Mutating a minibinder against a phospholipase A2-like domain

The target is a phospholipase A2-like domain-containing protein from Bacillales.

Target sequence: MRRQRKAAFCFPGGYRWCGPGCSGPGEPINDVDAICKEHDLCYRRTGDHCKCDQAFLERMQLKIDPTTVKGRHARTMYHYMRYQSLFTCGFRKM

Starting minibinder: MSKSDKFLDAFDSFLDNLEKIFLKNKPSEKDRKELRKEYHKVIYGEGAEEALKAFEKYKKSGKYKDEMEKVIKSVKIIIKLKQ

In silico complex, binder last:
Amino acid sequence: MRRQRKAAFCFPGGYRWCGPGCSGPGEPINDVDAICKEHDLCYRRTGDHCKCDQAFLERMQLKIDPTTVKGRHARTMYHYMRYQSLFTCGFRKM
Amino acid sequence: MSKSDKFLDAFDSFLDNLEKIFLKNKPSEKDRKELRKEYHKVIYGEGAEEALKAFEKYKKSGKYKDEMEKVIKSVKIIIKLKQ
Repeated sequence: MRRQRKAAFCFPGGYRWCGPGCSGPGEPINDVDAICKEHDLCYRRTGDHCKCDQAFLERMQLKIDPTTVKGRHARTMYHYMRYQSLFTCGFRKM
Repeated sequence: MSKSDKFLDAFDSFLDNLEKIFLKNKPSEKDRKELRKEYHKVIYGEGAEEALKAFEKYKKSGKYKDEMEKVIKSVKIIIKLKQ
């Protein structure tokens, strides 16, 4: 059974899909936000949180760039998901 | 750096050092549950000051030393930038 969404916290910078409980509406503002949207849809479609988190990490890692604002945002979102995946993928891989 | 960029950098450091506590220090099941609860207080933006008090108790008891000091530093920055 899907839980009701809690109050959204979208990461600063205009993101519509990135952040806890942050799931639109509207088009993603950039490719980083699009990766967040794909992750939200993955949760909704499959329910396999570990796989969805791993796919997010692979895609977001490619966007990390310390020389751009968007690239630093990608780094933060990458770390956010790294921490979350500790709980969704379990510790057996750790 | 903009205020938004400074906030996200502090949040990045917070997340990185919490992850290190889990990977390097292998916290007990009790501590993992508590740290996850306090983490949620910081990321949802309500209860960050209470989370800070909890993290400072860990520091005072000598647990997770260098990582916990960095977690505390980051949370203080996050709280200040939200004002």

All structures and binding outcomes here are computed predictions, and none has been measured by experiment.

The first mutant has glutamate in place of the binder's Phe7, and it is predicted to bind more weakly than the starting design, which serves as the baseline. Phe7, on helix 1, rests against the target's Phe9 and Pro12. The mutant cannot be placed reliably on the target, so its contacts are unknown, but a carboxylate is probably a poor partner for these nonpolar rings.

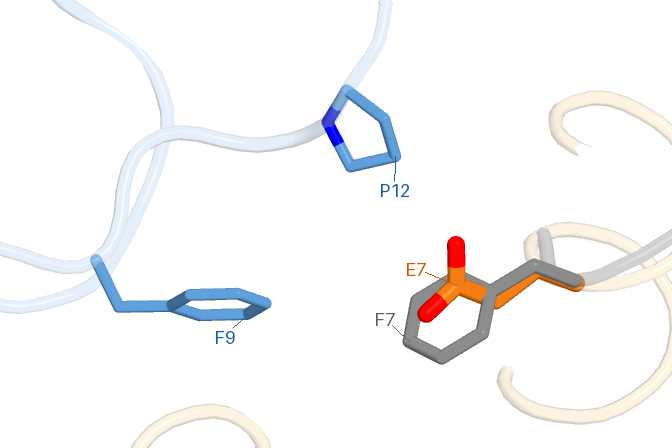
Glutamate (orange) in place of Phe7 (gray), overlaid on the baseline pose, with the target's Phe9 and Pro12 in blue. Each close-up shows one of several predicted models, with close polar atoms joined by dashes; only those that persist from model to model count as bonds in the text.

The next mutation is phenylalanine in place of Arg32, on helix 2, and computed binding is weakened relative to the baseline. The arginine lies against the target's Phe91, while the mutant has no dependable bound structure. Arginine can meet an aromatic ring with its flexible chain or its flat, charged tip, and a rigid phenyl group may be unable to reproduce that fit.

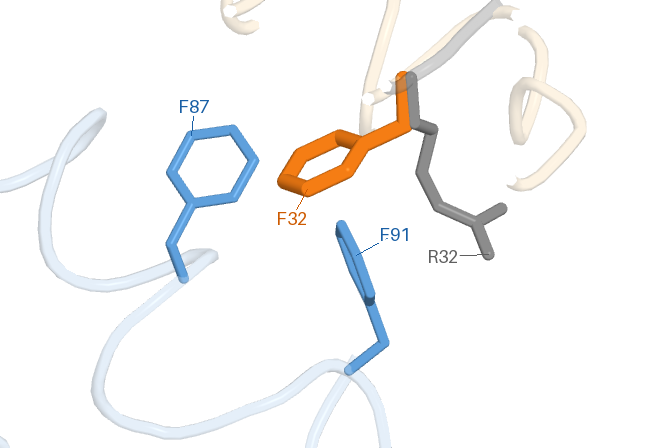
Phenylalanine in place of Arg32, overlaid on the baseline pose, with the target's Phe87 and Phe91.

With lysine in place of Asp5, on helix 1, engagement with the target is expected to fade. Asp5 only grazes the target's Val69, Arg72 and His73, and where the lysine would sit is uncertain. A positive charge near Arg72 could be unfavorable, although such light contacts explain little.

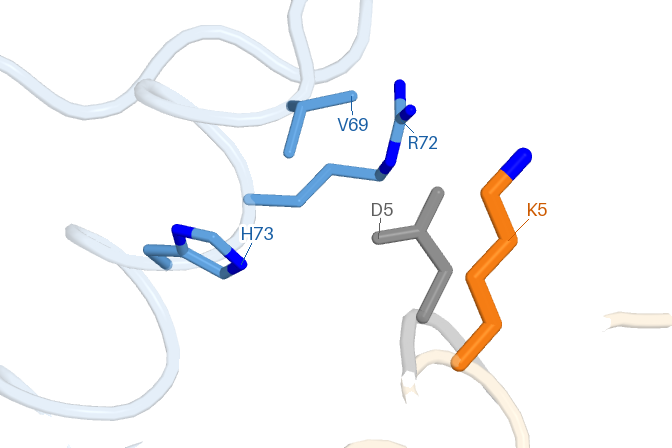
Lysine in place of Asp5, with the target's Val69, Arg72 and His73.

Alanine in place of Leu8, when introduced into the baseline, shifts predicted binding unfavorably. This helix 1 leucine nestles among the target's Phe11, Pro12, His73 and Thr76, and its backbone forms a hydrogen bond to Thr76. No trustworthy complex emerges for the mutant. A methyl group presumably leaves empty much of the space that leucine fills.

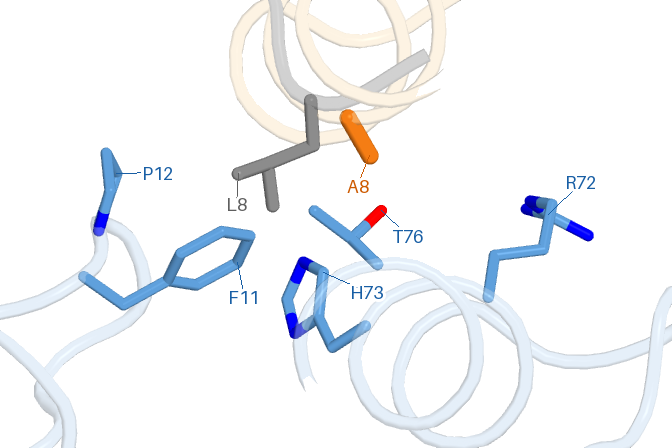
Alanine in place of Leu8, with the target's Phe11, Pro12, His73 and Thr76.

Glutamine in place of Asp12 seems to hurt modelled binding. From helix 1, Asp12 contacts the target's Arg75, Thr76 and His79, forming a salt bridge with the arginine and a hydrogen bond with the histidine. The mutant's arrangement is unresolved. Glutamine can still form hydrogen bonds, but it is longer and neutral, which suggests that the site prefers a short, charged group.

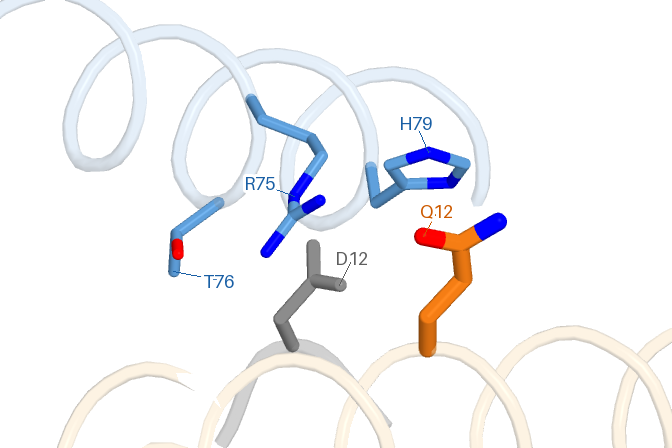
Glutamine in place of Asp12, with the target's Arg75, Thr76 and His79.

Serine in place of Arg36 is evaluated next, and this mutant is predicted to bind less strongly than the baseline. Arg36 reaches from helix 2 to the target's Phe87. The model gives no firm placement for the mutant, but serine is probably too short to cover the ring as arginine does.

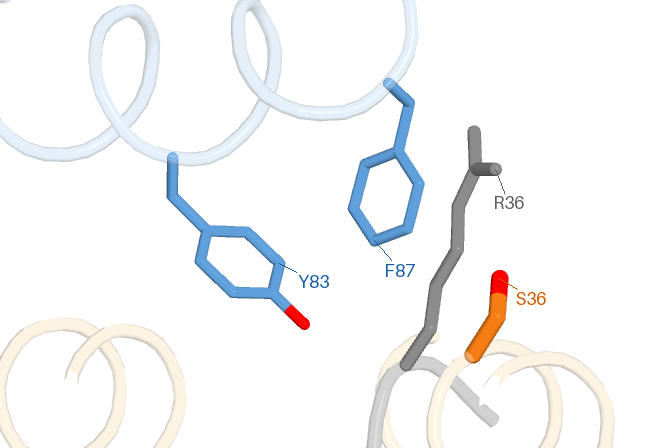
Serine in place of Arg36, with the target's Tyr83 and Phe87.

For valine in place of Leu18, the computed verdict is weaker binding than the baseline. Leu18, on helix 1, leans on the target's Tyr83, and the valine's contacts cannot be established. Valine is also hydrophobic, yet it is shorter and less comfortable in a helix, and either property could account for the loss.

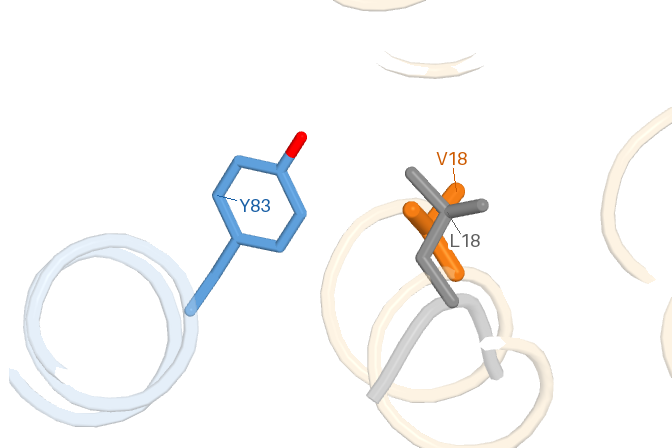
Valine in place of Leu18, with the target's Tyr83.

With glutamine in place of Leu8, the binder's hold on the target is expected to loosen. The prediction does not settle on a bound arrangement. Glutamine has about the bulk of leucine, so the likely difficulty is its polar amide, which would give up water to lie beside the target's Phe11 and Pro12.

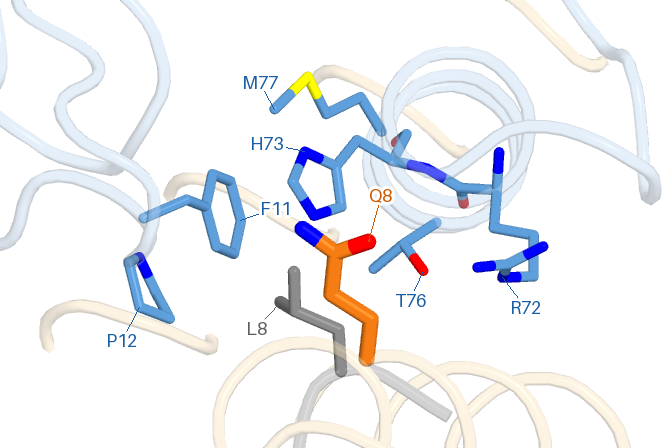
Glutamine in place of Leu8, overlaid on the baseline pose, with target residues including Phe11, Pro12, His73 and Thr76.

Putting asparagine in place of Leu8 moves predicted binding in an unfavorable direction, again without a reliable complex. Asparagine branches at the same atom as leucine but is smaller and polar. Together with alanine and glutamine, it suggests that the patch around the target's Phe11 and Pro12 needs enough hydrocarbon to fill it.

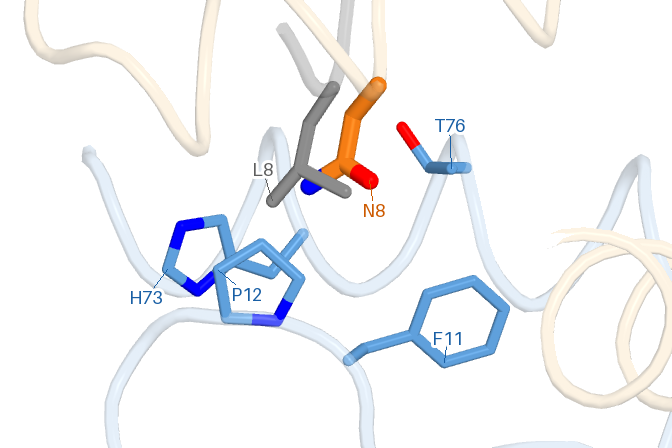
Asparagine in place of Leu8, overlaid on the baseline pose, with the target's Phe11, Pro12, His73 and Thr76.

Glutamate in place of Leu23, on helix 1, appears to harm computed binding. Leu23 just brushes the target's Arg82 and Leu86. Glutamate could in principle pair with that arginine, but the mutant's position is too uncertain to show any such bridge. A nonpolar side chain may simply be a better neighbor for Leu86.

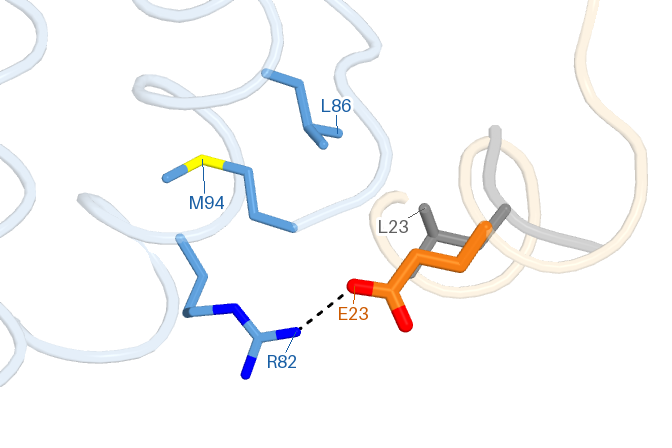
Glutamate in place of Leu23, with the target's Arg82, Leu86 and Met94.

Another mutant carries glutamate in place of Asp5, and it is predicted to bind more weakly than the baseline. It yields no credible view of what replaces the aspartate's faint contacts with the target's Val69, Arg72 and His73. Since the negative charge is retained, charge alone cannot explain this position. Lysine and glutamate are both longer than aspartate, so length may matter.

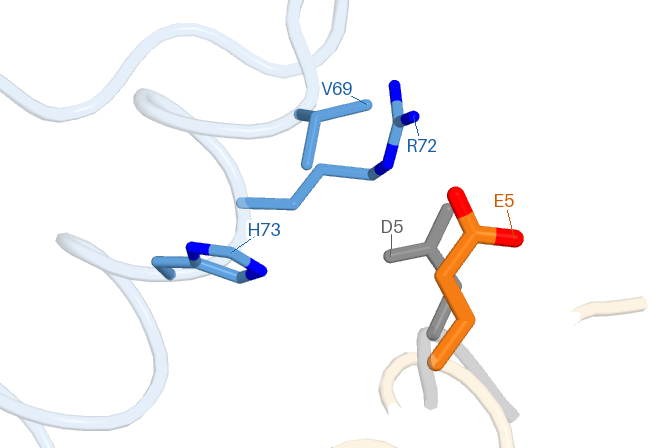
Glutamate in place of Asp5, with the target's Val69, Arg72 and His73.

The next mutation is valine in place of Arg36, and modelled binding is reduced relative to the baseline. How this mutant would meet the target is unclear. Neither polar serine nor nonpolar valine substitutes for arginine, which points to reach toward the target's Phe87, or perhaps positive charge, as the useful property.

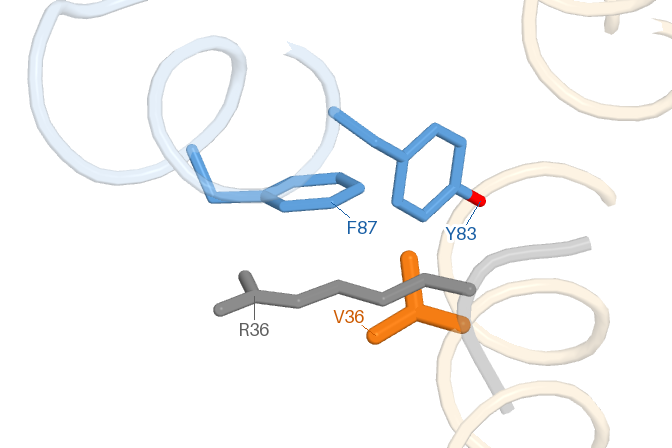
Valine in place of Arg36, with the target's Tyr83 and Phe87.

With valine in place of Leu23, engagement with the target is expected to intensify. Leucine makes glancing contact with the target's Arg82 and Leu86, whereas valine skims only Leu86, so the contacts do not explain the gain. Given the glutamate result, a compact nonpolar residue may suit this edge of the interface. This mutant becomes the baseline.

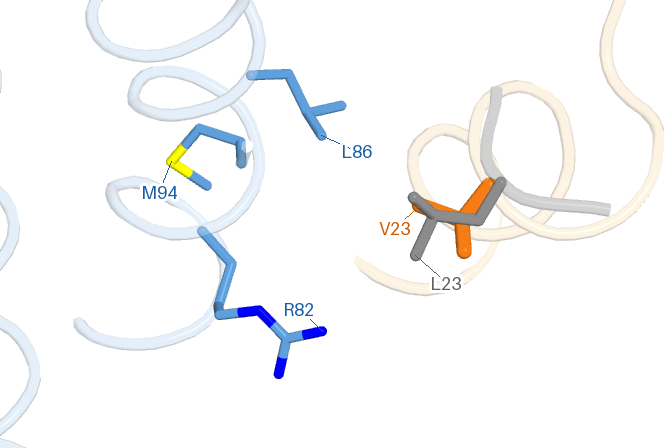
Valine in place of Leu23, with the target's Arg82, Leu86 and Met94.

Arginine in place of the binder's Lys82, when added to the Val23 baseline, shifts predicted binding favorably by a large margin. The lysine, on helix 4, has no consistent contact with the target, while the arginine lightly touches the target's Phe9. Its flat guanidinium group may suit an aromatic neighbor, but so slight a contact hardly accounts for the size of the gain. The baseline now carries both mutations.

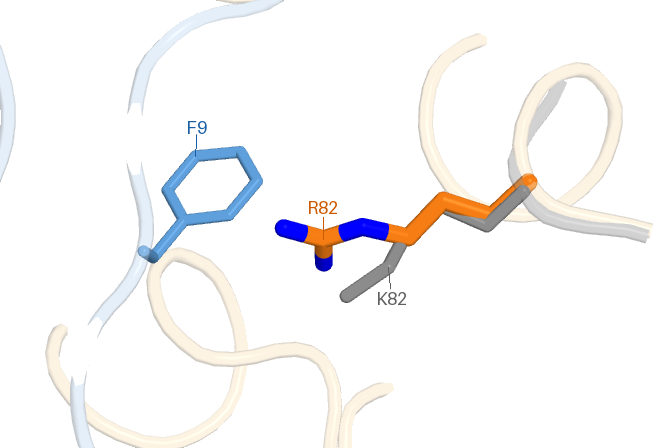
Arginine in place of the binder's Lys82, with the target's Phe9.

Phenylalanine in place of Asp12 seems to hurt modelled binding severely. The ring still lies against the target's Arg75, Thr76 and His79, but the salt bridge to Arg75 and the hydrogen bond to His79 disappear. The binder's Asp16 also loses its contact with His79. As with glutamine, the likely lesson is that occupying this site cannot make up for removing its carboxylate.

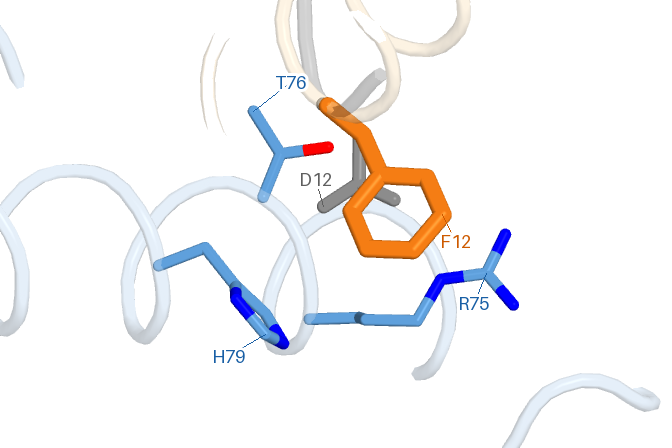
Phenylalanine in place of Asp12, with the target's Arg75, Thr76 and His79.

Tyrosine in place of Leu8 is evaluated next, and this mutant is predicted to bind far more weakly than the baseline. Tyrosine keeps the contacts with the target's Phe11, Pro12, His73 and Thr76 and forms a hydrogen bond to the backbone of Pro12, but the backbone bond to Thr76 is lost. Elsewhere, the binder's Phe11 and Leu15 gain contacts with the target's Tyr80 and Tyr83, respectively, while the binder's Ser4 and Glu19 no longer rest against the target's Pro12 and Arg82. These scattered changes suggest that the larger ring alters how helix 1 is seated.

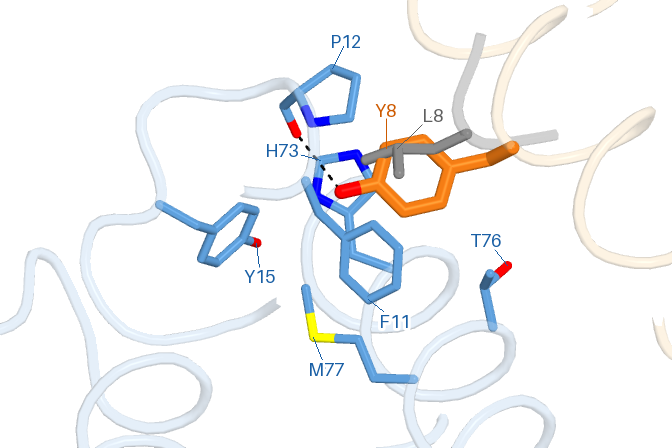
Tyrosine in place of Leu8, with target residues including Phe11, Pro12, His73 and Thr76.

For isoleucine in place of Glu19, on helix 1, computed binding is improved relative to the baseline. Glutamate lies against the target's Arg82 and forms a salt bridge with it. Isoleucine gives up the bridge but keeps the contact and also meets the target's His79 and Tyr83. Meanwhile, the binder's Ser4 gains a hydrogen bond to the backbone of the target's Gly13, and the binder's Asp12 sits less closely against His79, though their hydrogen bond remains. Broader nonpolar contact plausibly outweighs the lost ion pair, and the mutation is kept.

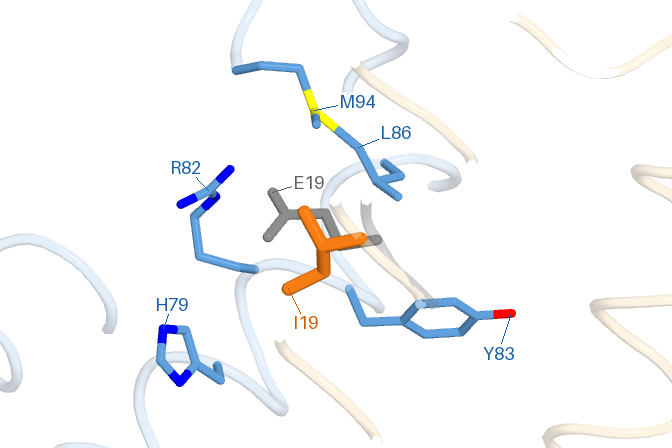
Isoleucine in place of Glu19, with target residues including His79, Arg82 and Tyr83.

The best design therefore has isoleucine in place of Glu19, valine in place of Leu23 and arginine in place of Lys82. It is predicted to bind far better than the starting design, and its interface is modelled with confidence.

Final sequence: MSKSDKFLDAFDSFLDNLIKIFVKNKPSEKDRKELRKEYHKVIYGEGAEEALKAFEKYKKSGKYKDEMEKVIKSVKIIIKLRQ

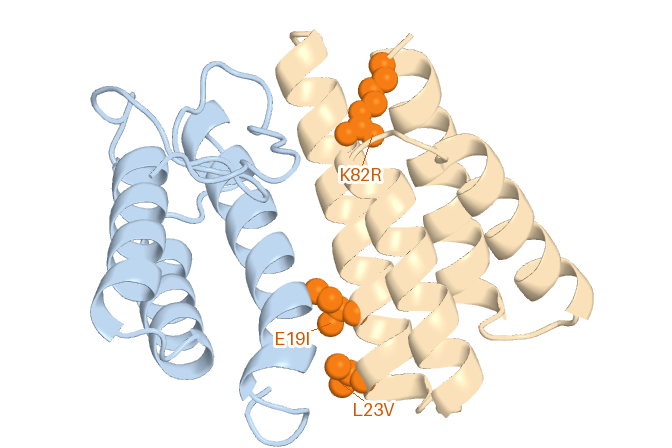
The whole final complex, with the target in pale blue, the binder in pale orange and the side chains that differ from the start as orange spheres.

The predictions favor a binder that lays a mostly hydrophobic face of helix 1 along the target's rings. At one end, the binder's Phe7 covers the target's Phe9 and Pro12, and position 8 does best with leucine, ahead of the smaller, polar and aromatic replacements tried. Further along, the binder's Leu18 and Ile19 meet the target's Tyr83, and compact Val23 rests against the target's Met94 in the final model. The binder's Phe11, Leu15, Phe22, Tyr39, Ile43 and Tyr44 extend this surface, although no mutant tests them.

Charge is favored at particular sites. Position 12 prefers aspartate, paired with the target's Arg75 and His79, and so does position 5, which forms a hydrogen bond to the target's His73 in the final model. Arginine is preferred at binder positions 36 and 82, beside the target's Phe87 and Phe9, and at position 32, although its initial contact with the target's Phe91 is not part of the final interface. The changes to avoid, by these predictions, are putting an acid at position 7 or 23, altering the size or polarity of Leu8, lengthening Asp5, neutralizing Asp12, shortening Leu18 or Arg36, and exchanging Arg32 for phenylalanine.